# Substitutions in a nanobody designed against CIAO1

The target is the cytosolic iron-sulfur protein assembly protein CIAO1 homolog from Pentapetalae.

Target sequence, possibly a single domain: MENSDCEAQFAEGNIELKELQTLEGHTDRVWSVAWKPGSAAAPPTLSSCSGDKTIRIWQMNPSTGLFHCKEVLDETHTRTVRSCAWSPNGEFLATASFDATTAIWKQVGDEYEVVTTLEVLCY

Starting nanobody (VHH), numbered sequentially rather than by an antibody scheme: QLQLVESGGGLVQAGGSLRLSCTASGSAAMMGWFRQGPGKEREFVAVITVAGGSTYYVDSVKGRFTISRDNAKNTLYLQMNSLKSEDTAVYYCAAWLLSGSSLYIYWGKGTRVTVSS

Folding the sequences together gives this model.
């Protein structure tokens, strides 16, 4: 399915070229986007975290440069997910939430599973 | 609005090198290069994250192309070595900005690279 803004985008000479892709699915503010490192065998992958209490995993379609949602990480955090960060080798994703926890996710095949939840014991 | 201005394209002999530059008018979360060869669809070449500097390349350019960024100048580079005729294409700079739930992809107008035998 073609993005509605994609036609003839590159025919415009000195005009600023812009494509809009709405990250469909998040129902509240997206606070952070993080690039998955070390993914040499797969197209670029991003994570996004949101006030809707979810994280979404997006993968770029190499033909278009547009990202499609590959997975929704939900039913774990009970409040806004404020930030997400990948481990240096991309094996783990950490997601920090206003519910005073950080969840650690591991990729198992094409899916992500919570392997531990860390409670933030700050005051 | 983010503006992207590419430079550095040209005619080069097979086996040669070129360095492409892309100057951005502002900050982005990620920047990258795509290319479109004659009669082909646009294809991904390389990306770099602005924070952290993580890179990813399409297999056909690994070991020959290096993406890098000068954060102080908001300038993206693509060092292309060992060029082949199949690298002939218009090379486009891309930048991704996130505003709320909207992902904006800004494109430069492209710079032409022609690799002759």
């Amino acid at each position: 399915m073609e993005n509605s803004d994609c036609e003839a985008q590159f025919a415009e000479g000195n005009i600023e070229l812009k494509e809009l892709q709405t990250l469909e699915g998040h129902t509240d503010r997206v606070w952070s986007v993080a690039w998955k490192p070390g993914s040499a065998a797969a197209p670029p992958t991003l994570s996004s975290c949101s006030g809707d209490k979810t994280i979404r995993i997006w993968q770029m379609n190499p033909s278009t440069g547009l990202f499609h949602c590959k997975e929704v990480l939900d039913e774990t955090h009970t409040r806004t997910v404020r930030s997400c960060a990948w481990s240096p080798n991309g094996e783990f994703l950490a997601t920090a939430s206003f519910d005073a926890t950080t969840a650690i996710w591991k990729q198992v095949g094409d899916e992500y599973e919570v392997v531990t939840t860390l409670e933030v014991l700050c005051y | 609005q983010l503006q992207l201005v590419e430079s550095g394209g040209g005619l080069v002999q097979a086996g040669g090198s070129l360095r492409l530059s892309c100057t951005a008018s502002g900050s982005a979360a990620m920047m990258g290069w795509f290319r479109q060869g004659p009669g082909k669809e646009r294809e991904f070449v390389a990306v770099i994250t602005v924070a952290g500097g993580s890179t990813y390349y399409v297999d056909s350019v690994k070991g020959r192309f290096t993406i890098s960024r000068d954060n102080a100048k908001n300038t993206l580079y693509l060092q292309m070595n060992s060029l082949k005729s199949e690298d002939t294409a218009v090379y486009y700079c891309a930048a991704w900005l996130l505003s709320g739930s909207s992902l904006y992809i800004y494109w430069g107008k492209g710079t032409r690279v022609t690799v002759s035998s």

All structures here are predicted, and each effect reflects a model's assessment of the interface rather than a measurement.

## p.Leu98Phe

Each variant is compared with the template, the best design so far, which at first is the starting nanobody. Here phenylalanine replaces binder Leu98, which rests against target Val30 and Val33.

The substitution is predicted to be neutral and is not kept. Phe98 lies against a different set of target residues: Leu23, Trp35 and Leu46. Trading one group of hydrophobic partners for another may leave little net gain.

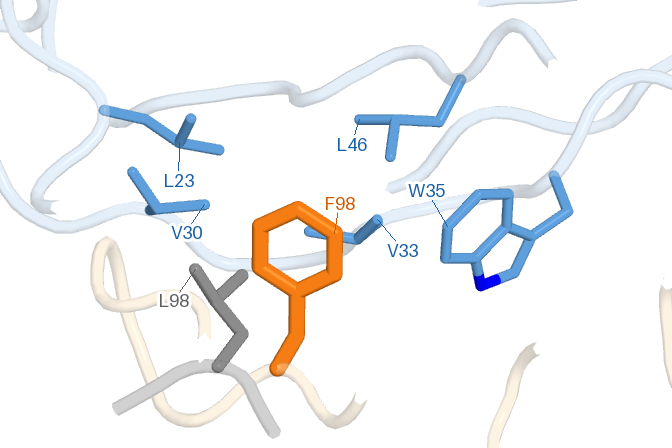
Close-up of p.Leu98Phe, with the old side chain in gray, the new one in orange, and target Leu23, Val30, Val33, Trp35 and Leu46 in blue. Here and below, any dashes link polar atoms that lie close in one sampled model; the discussion ignores those that don't recur across predictions.

## p.Tyr56Gly

Binder Tyr56 lies along a target loop, touching Ala40, Ala42, Pro43 and Pro44. Glycine removes its side chain altogether.

This variant ranks far worse, so tyrosine stays. The model cannot place the binder reliably, which leaves no new contacts to interpret. A flat ring suits the small nonpolar surfaces of alanine and proline, and its loss is a likely cause, although glycine's flexibility could also contribute.

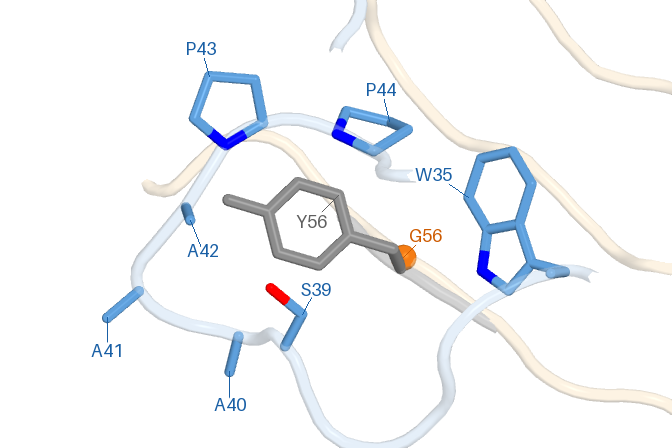
The p.Tyr56Gly variant laid onto the template's pose, with target Trp35 and the stretch from Ser39 to Pro44.

## p.Tyr106Trp

Tryptophan offers a larger ring system in place of binder Tyr106, which leans on Lys18 in a target strand.

The modelled interface is about as good as before, and the template is unchanged. Trp106 meets the same lysine. Either aromatic face can probably cover the lysine's hydrocarbon chain, with the extra area adding little.

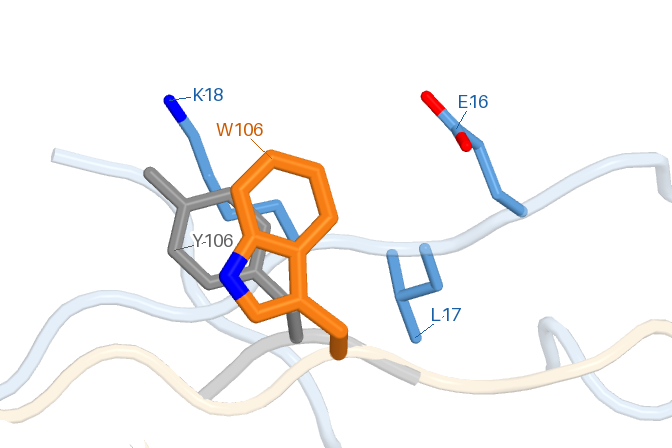
The p.Tyr106Trp substitution beside target Glu16, Leu17 and Lys18.

## p.Ile105Leu

Binder Ile105 pairs with target Glu19 through a backbone hydrogen bond and also touches target Leu66. Leucine has the same size but branches farther from the backbone.

The variant ranks better and becomes the template. Leu105 keeps both interactions and also reaches target Gly65, while binder Trp96 loses its contact with target Phe67. Since the two side chains are chemically so alike, a better fit of shape is the likely explanation.

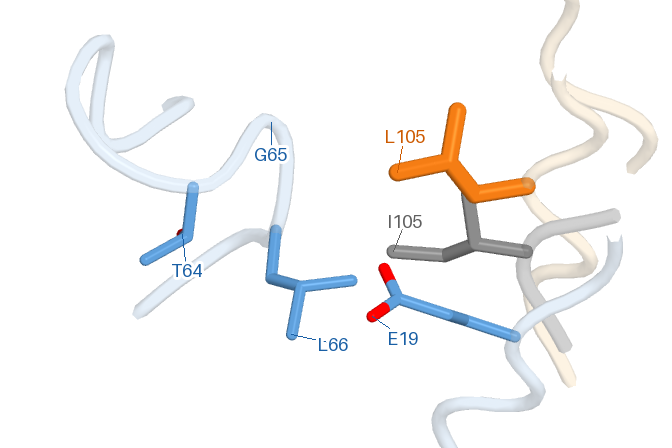
The p.Ile105Leu substitution with target Glu19, Thr64, Gly65 and Leu66.

## p.Met30Leu

In the current template, binder Met30 sits among target Trp35, Pro44 and Phe67. This variant exchanges it for the shorter, branched leucine.

The change is expected neither to help nor to hurt, and methionine is retained. Leu30 touches the same residues, although binder Tyr56 no longer meets target Pro44. This hydrophobic patch seems to accept either nonpolar side chain.

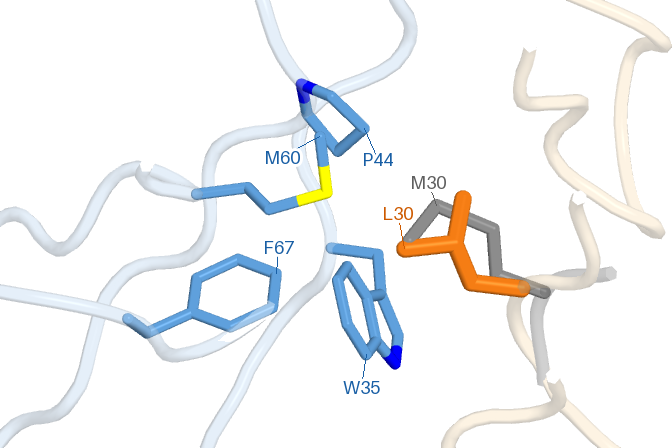
Target Trp35, Pro44, Met60 and Phe67 around p.Met30Leu.

## p.Leu103Arg

Binder Leu103 forms a backbone hydrogen bond with target Gln21 and nestles against that residue and Phe67. Arginine puts a long, positively charged side chain here.

The modelled interface deteriorates sharply, and the variant is dropped. No dependable binding arrangement emerges. A plausible reason is the cost of pulling a charge out of water to sit beside the target's nonpolar Phe67.

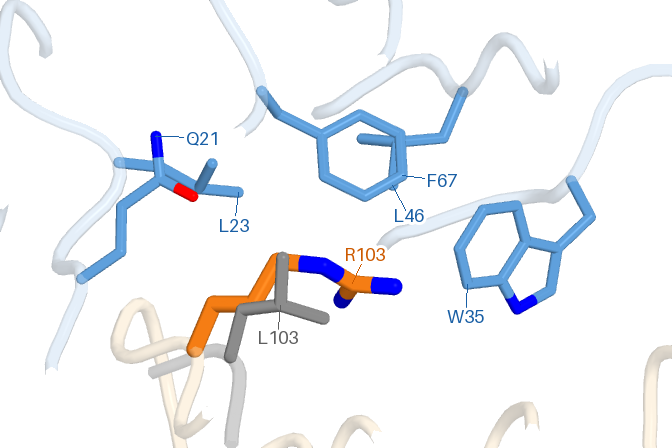
The p.Leu103Arg substitution with target Gln21, Leu23, Trp35, Leu46 and Phe67.

## p.Tyr104Lys

The ring of binder Tyr104, which covers Leu20 on the target strand, gives way to a flexible, charged lysine.

This substitution is predicted to be deleterious and is not carried forward. The binder adopts a different pose, in which Lys104 touches target Thr22. Lysine probably covers Leu20 less well than a ring does, but the rearrangement makes a single cause hard to isolate.

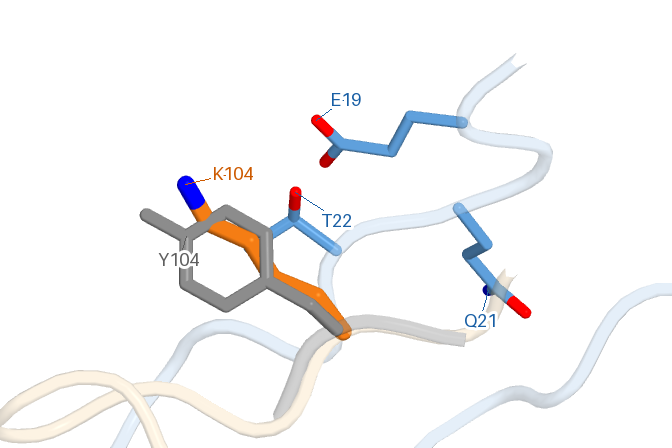
The template laid onto the pose of p.Tyr104Lys, with target Glu19, Gln21 and Thr22.

## p.Ser101Ile

Binder Ser101 hydrogen-bonds backbone to backbone with target Leu23 and contacts target Val30. Isoleucine replaces its small polar side chain with a larger hydrophobic one.

The modelled interface improves, and Ile101 joins Leu105 in the template. The new residue preserves the earlier interactions and adds contact with target Thr22. Elsewhere, binder Trp107 gains a hydrogen bond to target Glu19. Fuller nonpolar packing at this end of the paired strands may account for the gain.

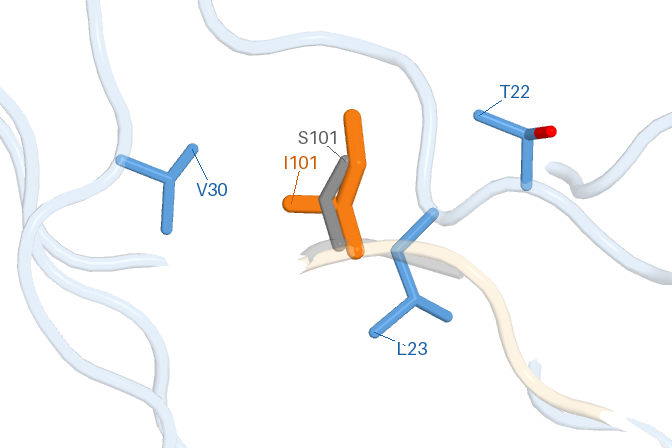
Close-up of p.Ser101Ile with target Thr22, Leu23 and Val30.

## p.Leu103Ile

Binder Leu103, still bonded to the backbone of target Gln21 and touching Gln21 and Phe67, is changed to its isomer isoleucine.

The variant ranks about level with the template, which keeps leucine. Ile103 holds the backbone bond and the Phe67 contact, and leans on target Leu23 in place of Gln21. The site appears to tolerate different branching in a nonpolar side chain of this size.

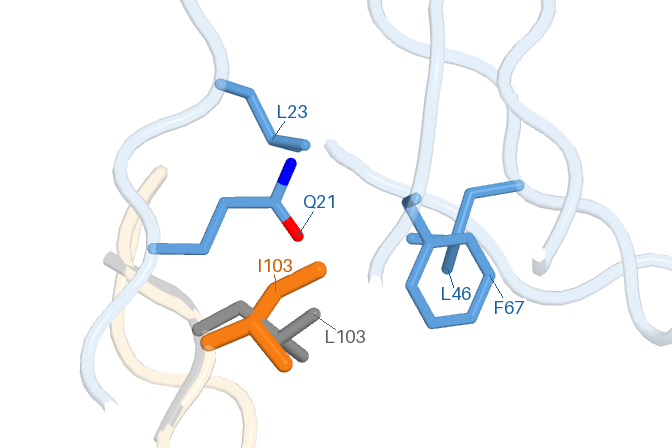
The p.Leu103Ile substitution among target Gln21, Leu23, Leu46 and Phe67.

## p.Leu103His

Histidine brings a polar ring to the place where binder Leu103 meets target Gln21 and Phe67.

It is expected to hurt greatly, and the template stands. His103 nevertheless keeps leucine's interactions and adds a hydrogen bond to Gln21. Binder Phe34 gains contact with target Thr64, while binder Trp107 loses its hydrogen bond to target Glu19. These contacts alone hardly explain so large a drop. Partly burying a polar ring may cost more than the new bond repays.

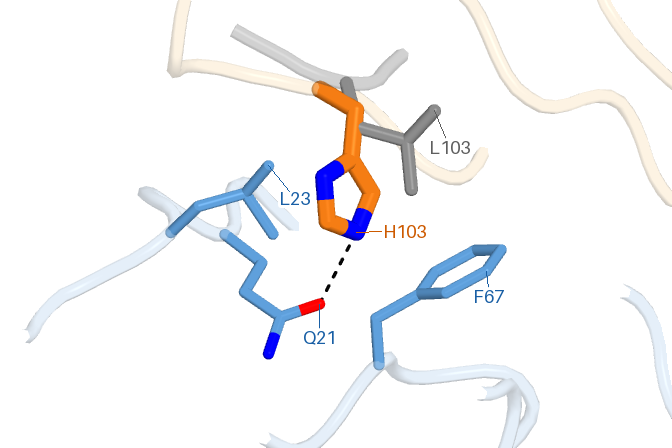
Target Gln21, Leu23 and Phe67 beside p.Leu103His.

## p.Leu103Lys

This variant puts lysine, a hydrocarbon chain with a charged tip, where binder Leu103 contacts target Gln21 and Phe67.

It ranks far worse and is set aside. The binder's placement is too uncertain for contacts to be read. Together with the arginine, histidine and isoleucine variants, this suggests that the position needs a nonpolar side chain.

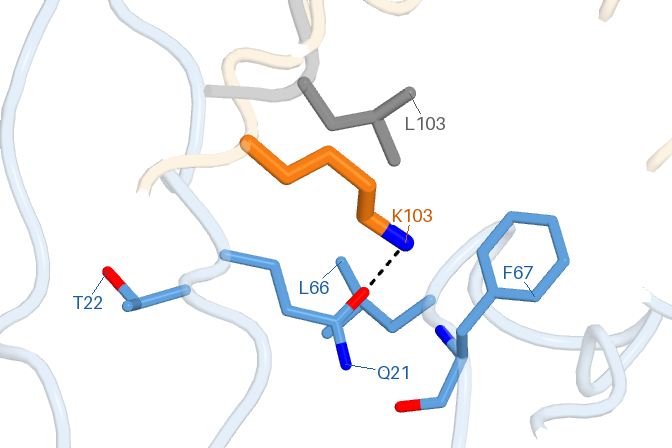
The p.Leu103Lys substitution with target Gln21, Thr22, Leu66 and Phe67.

## p.Thr55Met

Binder Thr55 only grazes Ser39 and Ala40 in a target loop. Its replacement, methionine, is longer and more hydrophobic.

The predicted effect is neutral, so threonine remains. Met55 makes just a glancing contact with Ala40, and the position is probably too peripheral for the added length to matter.

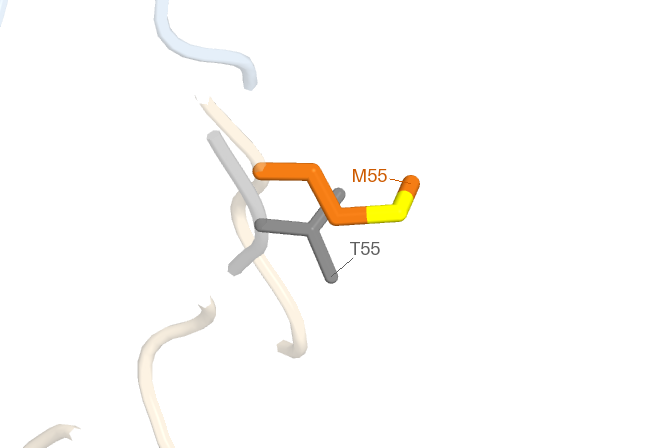
Close-up of p.Thr55Met, with no target residue near enough to be drawn.

## p.Leu105Tyr

Binder Leu105 fits against target Gly65 and Leu66 while its backbone pairs with target Glu19. Tyrosine introduces a bulky ring and a hydroxyl group.

The substitution is predicted to be strongly deleterious, and leucine is kept. Tyr105 retains the backbone bond but leaves Gly65 and Leu66 to lie against Glu19, which loses its hydrogen bond with binder Trp107. A space that accommodates isoleucine, and leucine better still, may be too tight for the ring.

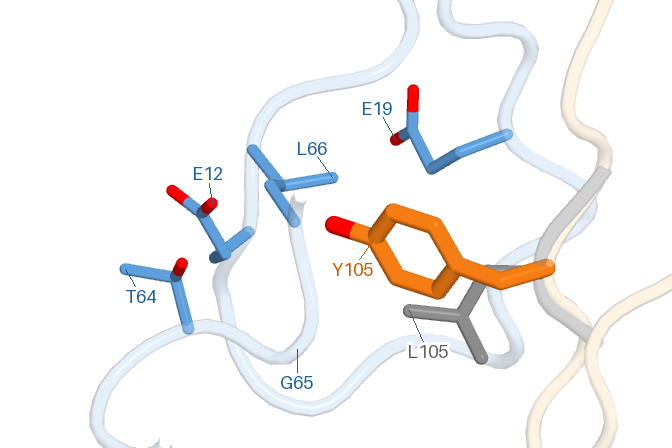
The p.Leu105Tyr substitution with target Glu12, Glu19, Thr64, Gly65 and Leu66.

## p.Leu98Tyr

Tyrosine takes the place of binder Leu98, whose partner in the current template is target Val33.

The modelled interface deteriorates markedly, so the change is discarded. Tyr98 still touches Val33, and binder Tyr56 loses contact with target Ala41, which does little to explain the outcome. Because phenylalanine is tolerated here, albeit in an earlier template, the likely problem is a hydroxyl group in hydrophobic surroundings.

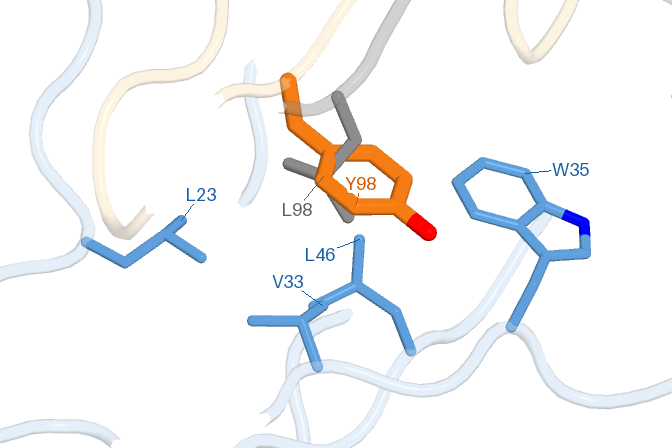
Target Leu23, Val33, Trp35 and Leu46 around p.Leu98Tyr.

## p.Tyr56Phe

Binder Tyr56 now spans the target loop from Ala40 to Pro44. Phenylalanine keeps its ring and omits the hydroxyl.

The two designs rank about the same, and the template keeps tyrosine. Phe56 covers target Ala41, Ala42 and Pro43. Elsewhere, binder Arg42 gains a salt bridge with target Glu19, and binder Val47 meets target Met60. Set beside the glycine variant, this suggests that the ring matters and the hydroxyl is dispensable.

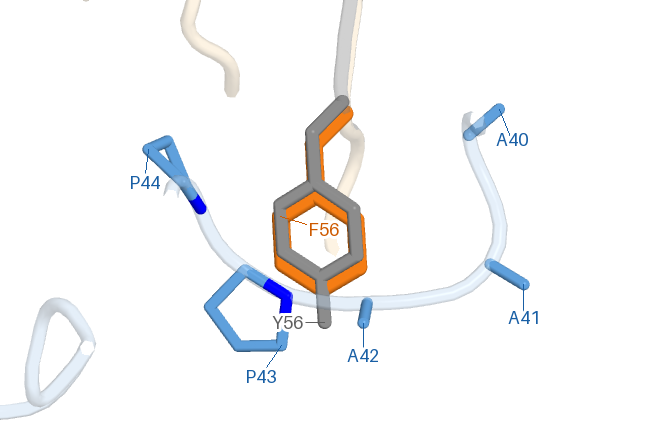
The p.Tyr56Phe substitution along target residues Ala40 to Pro44.

## p.Tyr106Met

Binder Tyr106, lying against target Lys18, is replaced by methionine, which is hydrophobic but has no ring.

This variant ranks far worse and is not adopted. The pose shifts, with Met106 touching target Ile15 and Leu17 and binder Gln3 also reaching Ile15. The backbone bonds from binder Leu105 to target Glu19 and from binder Trp107 to target Leu17 are lost, as is binder Tyr56's contact with target Ala41. Given that tryptophan is tolerated, an aromatic face on Lys18 may help keep the strands aligned.

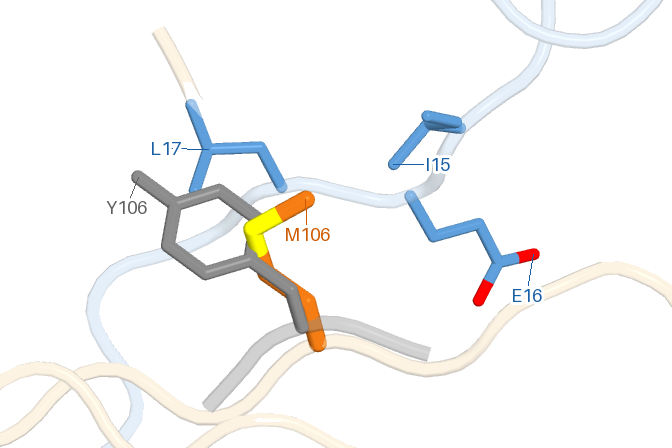
The template laid onto the pose of p.Tyr106Met, with target Ile15, Glu16 and Leu17.

## p.Ala29Asp

Binder Ala29 touches target Trp35. Aspartate adds a negatively charged carboxylate to this small side chain.

The substitution is predicted to be beneficial and enters the template. Asp29 still contacts Trp35, and binder Leu98 and Leu103 now reach it too. Leu103 gives up its packing against target Gln21, while binder Leu105 gains packing against target Glu19. The aspartate shows no hydrogen bond or salt bridge to the target, so the benefit may be indirect, through closer gathering of the binder around Trp35.

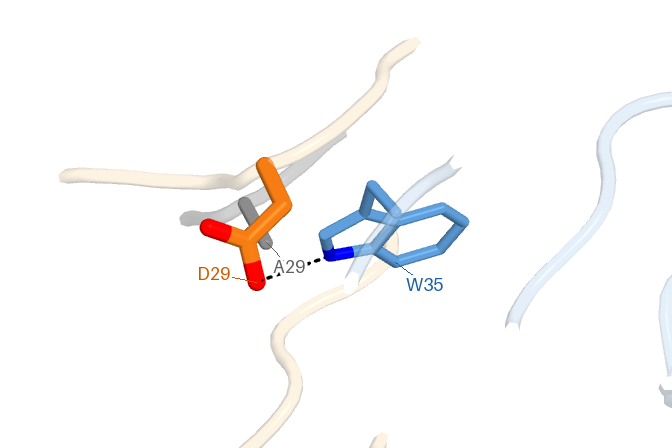
Close-up of p.Ala29Asp beside target Trp35.

## The design with p.Ala29Asp, p.Ser101Ile and p.Ile105Leu

The best design overall carries these three substitutions. It ranks far better than the starting nanobody, and its interface is predicted with confidence.

Final sequence: QLQLVESGGGLVQAGGSLRLSCTASGSADMMGWFRQGPGKEREFVAVITVAGGSTYYVDSVKGRFTISRDNAKNTLYLQMNSLKSEDTAVYYCAAWLLSGISLYLYWGKGTRVTVSS

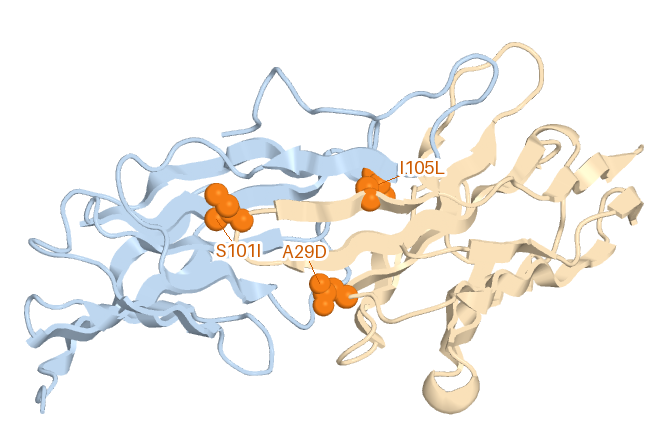
The whole final complex, with the target in pale blue, the binder in pale orange and the side chains that differ from the start as orange spheres.

## What the target wants from a binder

The predictions favor a binder that pairs with the target's backbone, with binder residues 101, 103, 105 and 107 bonding to target Leu23, Gln21, Glu19 and Leu17, respectively. Along this stretch they prefer isoleucine over serine at 101, leucine or isoleucine at 103, and leucine at 105. Tyrosine does better than lysine at 104, and either tyrosine or tryptophan suits 106, against target Lys18.

They also favor covering the hydrophobic surface around target Trp35 and Phe67, with methionine or leucine at binder position 30 and leucine or phenylalanine at 98. Aspartate is preferred to alanine at 29, for reasons that remain uncertain. An aromatic ring at binder position 56 suits the target's alanine- and proline-rich loop.

The binder changes expected to hurt are charged or polar side chains at 103, tyrosine at 98 or 105, and loss of the ring at 56, 104 or 106.